# Reshaping an antibody against an antibiotic biosynthesis monooxygenase

An arginine on a helix of the target, an antibiotic biosynthesis monooxygenase from Streptosporangiales, offers its positive charge to an antibody Fv. Around it lie a tyrosine, further arginines, small hydrophobic side chains and stretches of loop. All structures and outcomes here are model predictions, and none has been tested experimentally.

Target sequence: MLAVTKHTVSAADEAGFLERAGELVDALRPCHGHVATKIARAADEPSQWLIVSEWENVGSYRRALSAYDVRVRAVPLLATAHDEPSAYEVLLDTETGSRSSDRAQ

Starting antibody: VH: QVQLQQWGAGLLKPSETLSLTCAVYGVSLSKYGWYWIRQPPGKGLEWIGEILNDEITNYNPSLKSRVTISVDTSKNQFSLKLSSVTAADTAVYYCARQVFYDPEKNGPTSDIWGQGTMVTVSS VL: DIQMTQSPSSLSASVGDRVTITCRASQSSIFVINWYQQKPGKAPKLLIYAEDLLESGVPSRFSGSGSGTDFTLTISSLQPEDFATYYCQQSGLMSATFGQGTKLEIK

Predicted starting complex, target first:
């Protein structure tokens, strides 16, 4: 599954955002089921940024968001996201050749 | 042994402010989150709010305008203030350690509860 | 705002019975579901964390399951000490909500 948040980041705030994103990545990395986290900026709209994390399943993602380090180091940054859906079920994945669905576990 | 001890005035008049304190023994307040929960007599549990550290608090939306949870790290204590009480605020109030996911164990942290404080708001 | 509805609100069962208590969230969201046991005059005690993780020291006859909006607590073989009220709790990013409770009475 993918967790995706969009953020509006001014040029003056870019270095601060990346520092906070580093804290977020460090908190997520040790969580069971974490696959990868990427911080990206829109190629044609430099104020628009994404935080994208990949998880084995929805359950591992929800458990990670209830860890103390994640609640303190990651959630405050995630809370600055646009108010949009953030948790995505992967329906087609050409890298693994598999179809992913939500797992409760 | 980790232990929570709680205290505060158990009898209030309407419009007063409820003030409860919870002392934490055996662990530091830091690195854990802390709950206040209440239970009206004969009724279910109601979450009041949480404090994760001196900067992060979250409150039940129905109580948010009247609730303040704070921490005193030098005394290893956290507290609840509930303003403008009415008879509807009559309940047993509990402090508790919040249960978190521990990535190293891939499992929960242990819950720990205070003994509860009966608070009665008289008419 | 997420509401948790437990079913049944009360039930009676005999020692040795398999008991199932259900909890339904009003919507799916980013939360985990915990289960608590409360005996009369006592503080609640965690049984199950995050749908199916058993708390240390809790007997293996207790188990949890579920996903989306529907969750269950199961006691595989009821013991006399299991009479209590059981609560589910959603624990989200900025709030928590308890179900209204299920009172389990032993026949």
């Amino acid at each position: 599954m993918l967790a995706v948040t969009k953020h509006t980041v001014s040029a003056a705030d870019e270095a601060g955002f990346l520092e906070r994103a580093g804290e977020l990545v460090d908190a997520l990395r040790p969580c069971h089921g974490h696959v990868a986290t990427k911080i990206a900026r829109a190629a044609d709209e430099p104020s628009q940024w994404l935080i994208v994390s990949e998880w084995e399943n929805v359950g591992s993602y929800r458990r990670a968001l209830s860890a103390y380090d994640v609640r303190v180091r990651a959630v405050p940054l995630l809370a600055t996201a646009h108010d949009e859906p953030s948790a995505y079920e992967v329906l087609l994945d050409t890298e693994t050749g598999s179809r992913s669905s939500d797992r409760a576990q | 042994q980790v232990q929570l001890q709680q205290w505060g005035a158990g009898l209030l008049k309407p419009s007063e402010t409820l003030s409860l304190t919870c002392a934490v023994y055996g662990v530091s307040l830091s690195k854990y989150g802390w709950y206040w929960i209440r239970q009206p007599p004969g009724k279910g549990l109601e979450w009041i709010g949480e404090i994760l550290n001196d900067e992060i608090t979250n409150y039940n939306p129905s109580l948010k305008s009247r609730v303040t949870i704070s921490v005193d790290t030098s005394k290893n204590q956290f507290s609840l203030k509930l303003s403008s009480v009415t008879a509807a605020d009559t309940a047993v109030y509990y402090c508790a350690r919040q249960v978190f996911y521990d990535p190293e164990k891939n499992g929960p942290t242990s819950d720990i509860w205070g003994q509860g404080t009966m608070v009665t708001v008289s008419s | 705002d997420i509401q948790m509805t437990q079913s049944p609100s009360s039930l009676s069962a005999s020692v040795g019975d398999r008991v199932t208590i259900t909890c339904r969230a009003s919507q799916s969201s980013i939360f985990v579901i915990n289960w608590y046991q409360q005996k009369p005059g006592k503080a609640p005690k965690l049984l199950i964390y995050a749908e199916d993780l058993l708390e240390s020291g809790v007997p293996s006859r207790f188990s949890g399951s579920g996903s989306g909006t529907d969750f269950t607590l199961t006691i595989s073989s009821l013991q006399p000490e299991d009479f209590a009220t059981y609560y589910c709790q959603q624990s989200g990013l900025m709030s928590a909500t308890f179900g209204q409770g299920t009172k389990l009475e032993i026949k």

Antibody residues carry H: for the heavy chain or L: for the light chain, and are numbered sequentially along each chain rather than by an antibody scheme. Residues without a prefix belong to the target. Each candidate is built on and compared with the reference, the best design so far.

At the start, H:Glu50 forms a salt bridge with Arg71, CDR-H3 lies across Arg63, Ser66 and Ala67, and CDR-L1 meets Tyr61, Arg62 and Leu65.

## 1. H:Phe100His

H:Phe100, in CDR-H3, rests against Ala67, Tyr68 and Arg71. Replacing it with histidine is predicted to improve affinity for the target.

The histidine keeps the Tyr68 contact and hydrogen-bonds to the backbone of Ser66. Nearby, H:Gln98 gains a hydrogen bond to Arg71, the H:Tyr101 backbone gains one to Ser66, and H:Pro103 reaches Pro30. A compact polar ring probably suits this spot because it can both pack and hydrogen-bond. This candidate becomes the reference.

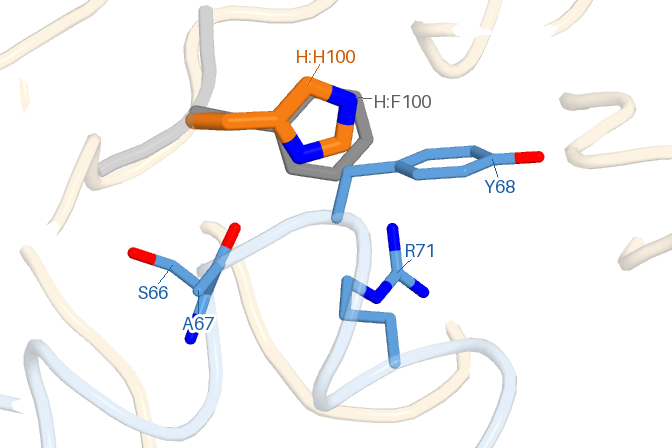
H:Phe100His is shown beside Ser66, Ala67, Tyr68 and Arg71, with the old side chain in gray, the new one in orange and target residues in blue. Here and below, any dashes link polar atoms that lie close in one sampled model; the text follows the consensus of the predictions, so the two can differ.

## 2. H:Tyr101Arg

The neighboring H:Tyr101 packs against Cys31, Arg63, Ala64 and Ala67, hydrogen-bonds to the His32 backbone, and bonds to Ser66 through its own backbone. Bearing arginine here, the antibody is predicted to bind far less strongly.

The arginine retains Arg63, Ala67 and a backbone bond to Ser66, but loses Cys31, His32 and Ala64, while H:Pro103 leaves Pro30. The tyrosine seems to bridge the target's loop and helix in a way that a flexible, charged chain cannot. The reference stands.

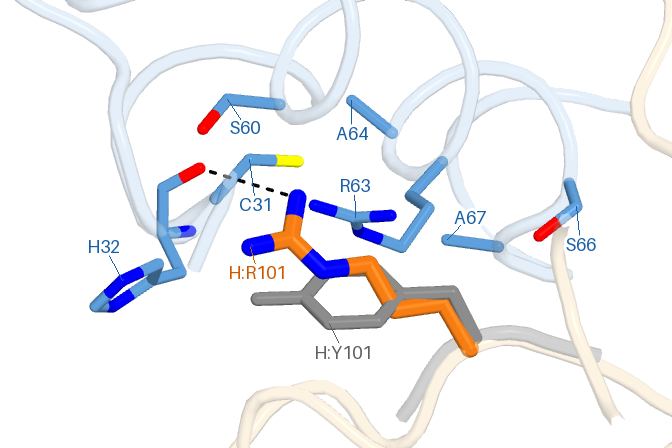
H:Tyr101Arg is shown with Cys31, His32, Arg63, Ala64, Ser66 and Ala67.

## 3. H:Leu52Asp

H:Leu52, in CDR-H2, leans on Arg71 and hydrogen-bonds to Tyr68 through its backbone. Checked in silico, aspartate at this position looks like a major downgrade.

The candidate cannot be placed on the target with confidence, so there are no new contacts to interpret. An acid near Arg71 might seem attractive, but the position may need leucine's nonpolar bulk, and shielding a carboxylate from water is costly. Leucine stays.

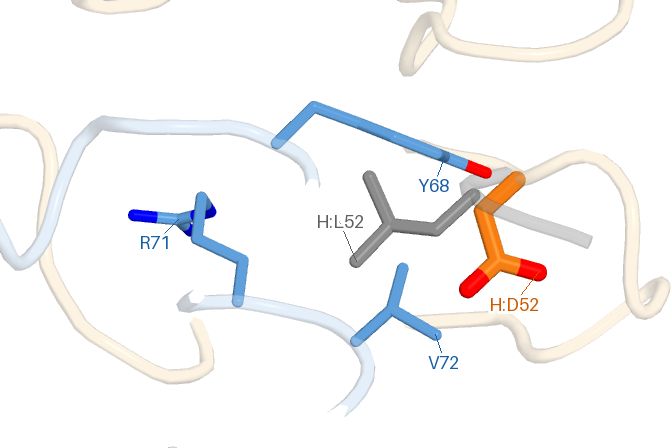
H:Leu52Asp is shown with Tyr68, Arg71 and Val72.

## 4. H:Tyr101Val/L:Leu93Lys

This candidate changes the bridging tyrosine together with L:Leu93 of CDR-L3, which touches Leu65 and bonds to Arg71 through its backbone. Relative to the reference, the pair is predicted to disfavor complex formation.

The valine keeps to Arg63 and Ser66, without reaching Cys31 or His32. The lysine trades Leu65 and Arg71 for Val75 and Ala79. L:Glu51 gains a salt bridge with Arg62, but H:Pro103 loses Pro30, L:Ser29 loses its bond to Arg62, and L:Val32 loses Arg63. The missing ring is a plausible cause, though the substitutions cannot be judged separately. Neither is kept.

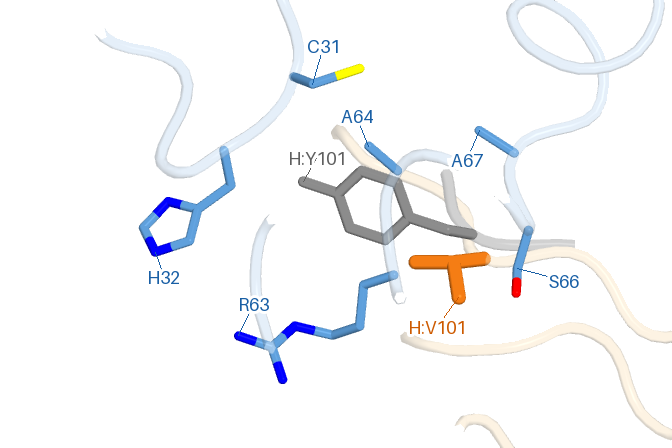
H:Tyr101Val is shown with Cys31, His32, Arg63, Ala64, Ser66 and Ala67.

## 5. L:Ile30Glu/L:Met94Phe

L:Ile30, in CDR-L1, contacts Tyr61, while L:Met94, in CDR-L3, only grazes Arg71. The variant with glutamate and phenylalanine at these positions probably binds better, according to the model.

The glutamate forms a salt bridge with Arg62 and lies against Leu65. The phenylalanine settles on Val75 and Ala79. Both make chemical sense, as an acid meets a base and a ring covers a hydrophobic patch, but neither is tried alone, so the credit belongs to the pair. Both enter the reference, joining H:His100.

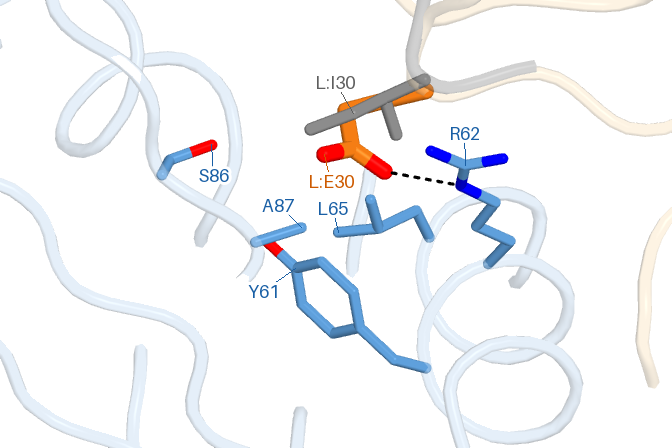
L:Ile30Glu is shown with Tyr61, Arg62, Leu65, Ser86 and Ala87.

## 6. H:Asn106Asp

Here the substitution falls on H:Asn106, a CDR-H3 residue that touches His32. Predicted binding is essentially unaffected.

Aspartate has nearly the same shape and makes the same contact, and its charge appears to add nothing. The reference keeps asparagine.

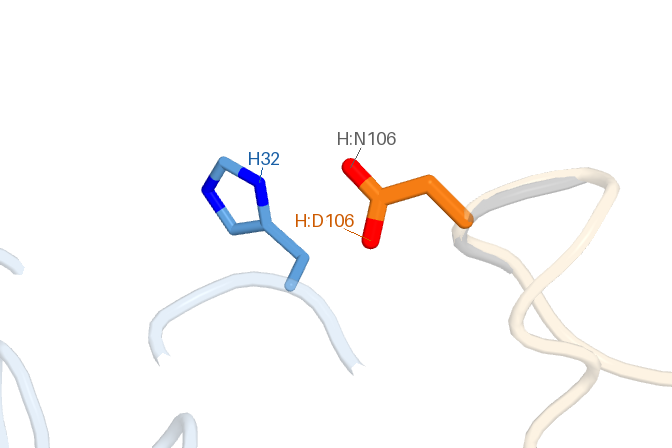
H:Asn106Asp is shown next to His32.

## 7. H:Asn106Asp/L:Ser29Gly

The same aspartate is combined with glycine in place of L:Ser29, a CDR-L1 residue whose backbone hydrogen-bonds to Arg62. The pair is expected to leave affinity about as it is.

The His32 contact and the Arg62 bond both persist. A bond made by the backbone needs no particular side chain, which probably explains why glycine is tolerated. Neither substitution is carried forward.

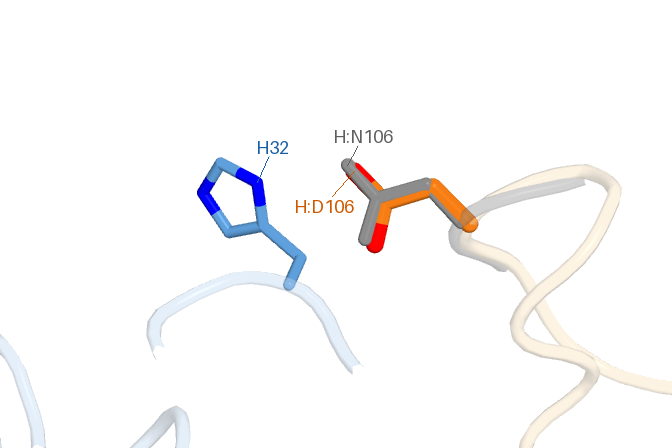
The H:Asn106Asp substitution of this pair is shown with His32.

## 8. H:Tyr32Trp

H:Tyr32, in CDR-H1, just brushes Tyr68. With tryptophan in its place, the antibody is predicted to bind with much the same strength.

The larger ring is still only in marginal contact, so its extra surface seems to go unused. A backbone-to-backbone bond between H:Tyr101 and Ser66 appears without evident benefit. The reference is unchanged.

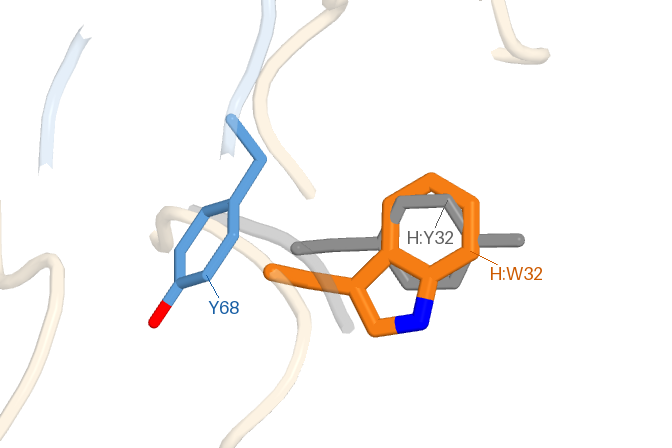
H:Tyr32Trp is shown with Tyr68.

## 9. H:Asn106Asp/L:Val32Ile

The aspartate facing His32 now accompanies isoleucine in place of L:Val32, a CDR-L1 residue lying against Arg62 and Arg63. In silico, the combination looks like a wash.

The aspartate still touches His32, and the isoleucine contacts Arg62 but not Arg63. Such a conservative exchange may alter the fit too little to matter. Neither is adopted.

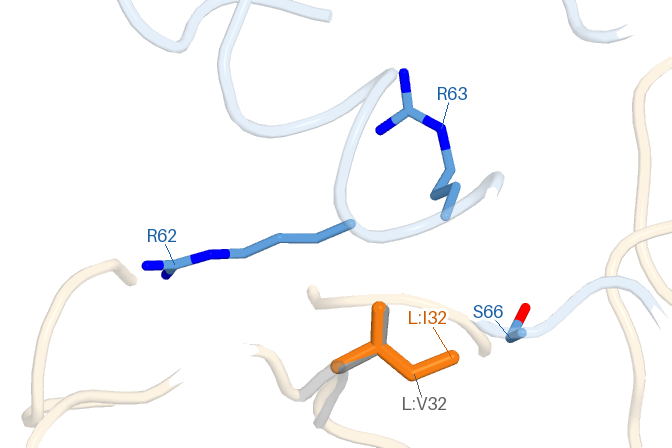
L:Val32Ile is shown with Arg62, Arg63 and Ser66.

## 10. L:Ser29Gly

L:Ser29, with its backbone bond to Arg62, is now changed alone. Relative to the reference, glycine seems to leave predicted complex formation unaffected.

The bond survives, and the H:Pro103 backbone picks up another to His32 with no apparent gain. This supports the view that the serine side chain contributes little. The reference keeps it nonetheless.

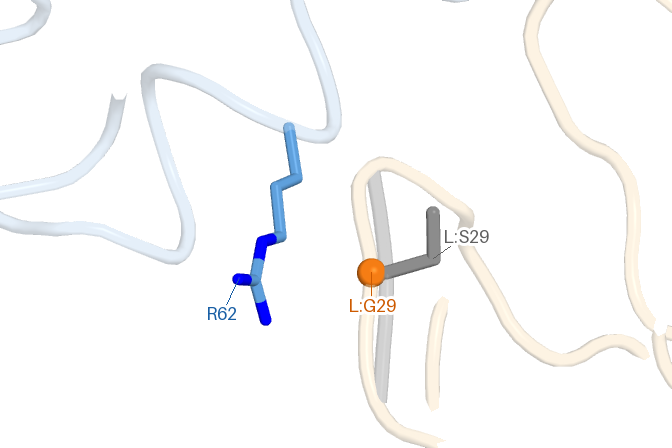
L:Ser29Gly is shown beside Arg62.

## 11. H:Gln98Arg/L:Ser29Gly

H:Gln98, in CDR-H3, hydrogen-bonds to Arg71. It becomes arginine, while glycine again replaces the serine near Arg62. The model suggests that this variant probably binds worse.

The new arginine brings positive charge close to Arg71 in place of the hydrogen bond, and H:Leu52 loses contact with Val72. Added contacts from H:Tyr101 to Ser66 and from L:Glu30 to Ser86 do not compensate. Since the glycine keeps its Arg62 bond and is neutral alone, repulsion at H:Arg98 is the likely cause. The candidate is set aside.

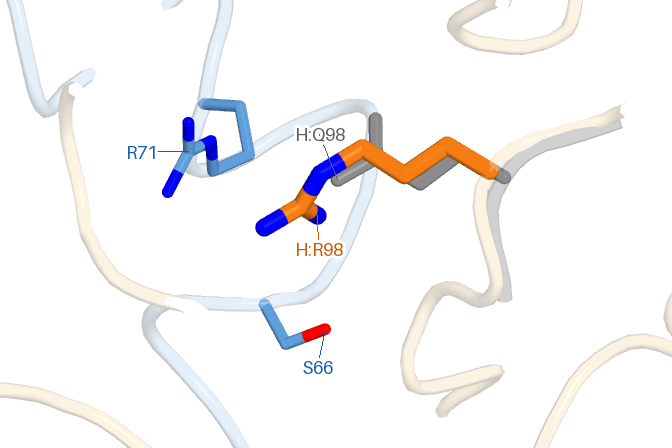
H:Gln98Arg is shown with Ser66 and Arg71.

## 12. H:Ile56Arg

Here arginine replaces H:Ile56, a CDR-H2 residue that packs against Val72. Computed binding is diminished by the change.

The arginine reaches Pro76 and hydrogen-bonds to the Arg71 backbone, and the extra Ser66 and Ser86 contacts appear again. However, neither it nor H:Leu52 now touches Val72, and both H:Gln98 and L:Leu93 lose their bonds to Arg71. The long, charged chain seems to disrupt more than it adds. Isoleucine stays.

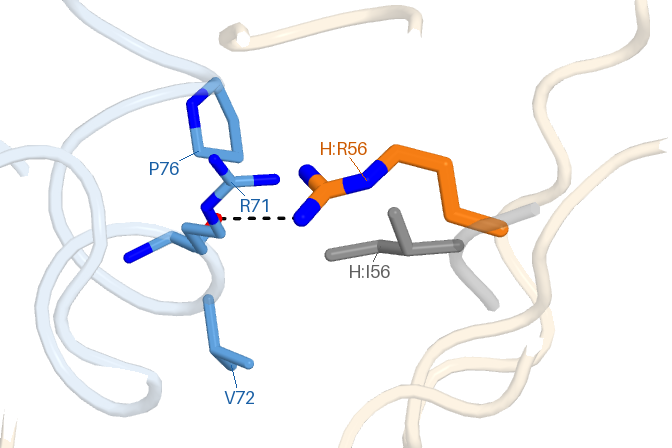
H:Ile56Arg is shown with Arg71, Val72 and Pro76.

## 13. L:Val32Ile

L:Val32, against Arg62 and Arg63, is now changed on its own. Isoleucine is predicted to leave affinity roughly where it is.

This time it contacts both arginines, as valine does, so the extra carbon appears to be accommodated without finding anything new. The reference retains valine.

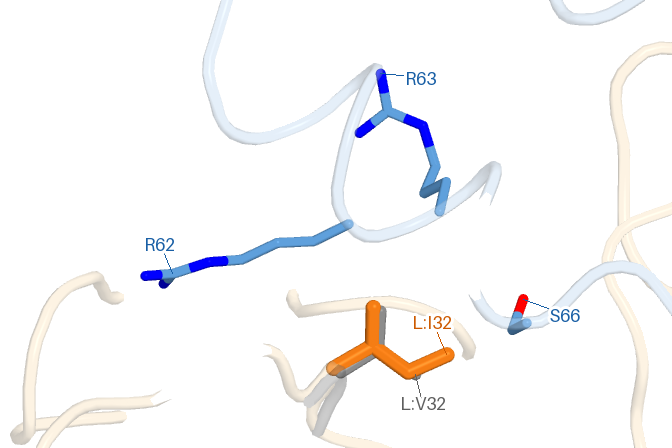
L:Val32Ile, as a single substitution, is shown with Arg62, Arg63 and Ser66.

## 14. H:His100Arg

H:His100 packs against Tyr68 and bonds to the Ser66 backbone. Bearing arginine instead, the antibody is expected to bind less strongly.

The arginine touches Ser66 and Arg71 but loses both the hydrogen bond and the Tyr68 contact, and it places like charges close together. Taken with the original phenylalanine, this suggests that the position favors a polar ring over either a nonpolar ring or a long cation. Histidine stays.

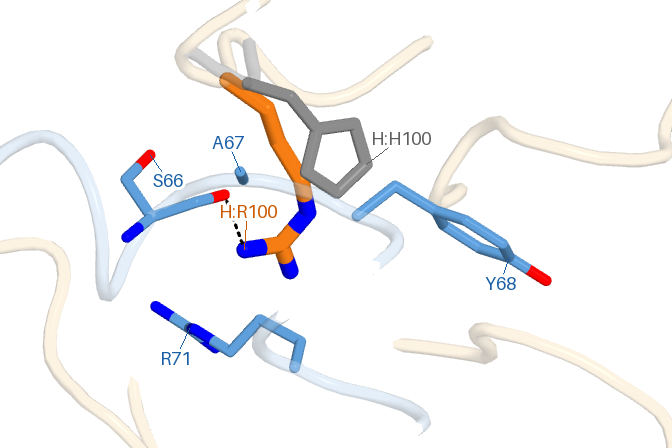
H:His100Arg is shown with Ser66, Ala67, Tyr68 and Arg71.

## 15. H:Leu29Ile/L:Val32Ile

H:Leu29, in CDR-H1, has no consistent contact with the target, while L:Val32 meets Arg62 and Arg63. Modelled with isoleucine at both positions, the antibody looks neither better nor worse.

H:Ile29 also makes no lasting contact, L:Ile32 touches only Arg62, and L:Glu30 gains a hydrogen bond to Ser86. These small shifts apparently amount to little, and the reference holds.

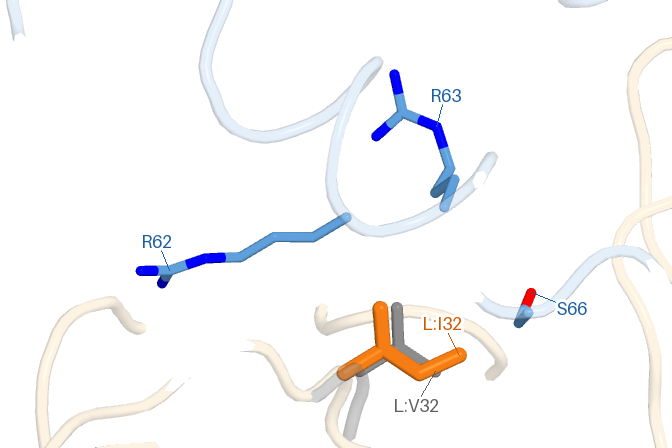
The L:Val32Ile substitution of this pair is shown with Arg62, Arg63 and Ser66.

## 16. H:Tyr101Leu/L:Leu93Ile

H:Tyr101 spans the Cys31–His32 loop and the stretch from Arg63 to Ala67. L:Leu93 now touches Leu65 and Val75 and bonds to Arg71 through its backbone. Relative to the reference, leucine and isoleucine at these respective positions are predicted to disfavor complex formation strongly.

H:Leu101 has no stable contact with the target, H:Pro103 loses Pro30 and Ala67, and L:Ile93 retains only Leu65. The effects cannot be separated, but every candidate lacking the tyrosine fares worse, which suggests that it anchors CDR-H3. Neither substitution is kept.

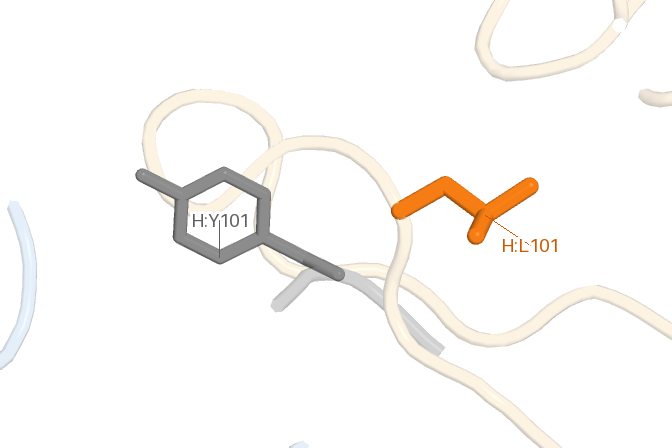
H:Tyr101Leu is shown with the old antibody laid onto the new pose, where no target residue is close enough to be drawn.

## The resulting design

The best design is candidate 5, which carries H:Phe100His/L:Ile30Glu/L:Met94Phe. It is predicted to bind far better than the starting antibody, and its interface is modelled with confidence.

Final antibody: VH: QVQLQQWGAGLLKPSETLSLTCAVYGVSLSKYGWYWIRQPPGKGLEWIGEILNDEITNYNPSLKSRVTISVDTSKNQFSLKLSSVTAADTAVYYCARQVHYDPEKNGPTSDIWGQGTMVTVSS VL: DIQMTQSPSSLSASVGDRVTITCRASQSSEFVINWYQQKPGKAPKLLIYAEDLLESGVPSRFSGSGSGTDFTLTISSLQPEDFATYYCQQSGLFSATFGQGTKLEIK

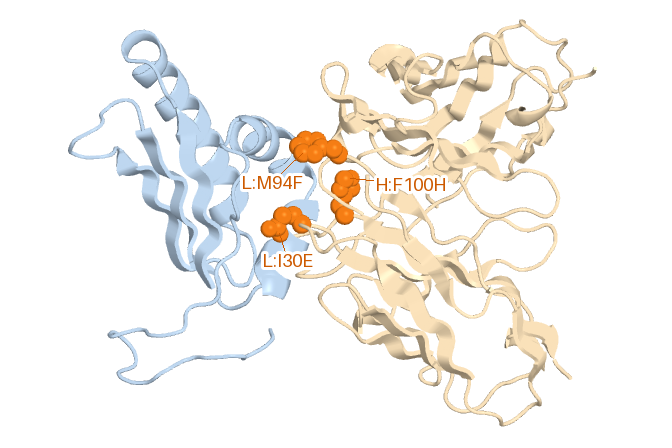
The whole final complex is shown with the target in pale blue, the antibody in pale orange and the side chains that differ from the start as orange spheres.

## What this target wants

The predictions favor a CDR-H3 with tyrosine at H:101, linking the Cys31–His32 loop to the helix, and histidine at H:100, packing against Tyr68 while bonding to the Ser66 backbone. They favor acidic or neutral polar partners for the target's arginines: H:Glu50 and H:Gln98 at Arg71, and L:Glu30 at Arg62. Nonpolar side chains suit the hydrophobic surface, with H:Leu52 and H:Ile56 on Val72, L:Leu93 on Leu65 and Val75, and L:Phe94 on Val75 and Ala79. L:Glu30 and L:Phe94 are supported only as a pair.

The modest changes tried at H:29, H:32, H:106, L:29 and L:32 make little predicted difference. The predictions argue against replacing H:Tyr101, putting an acid in place of H:Leu52, or introducing arginine at H:56, H:98 or H:100, around the already positive Arg71.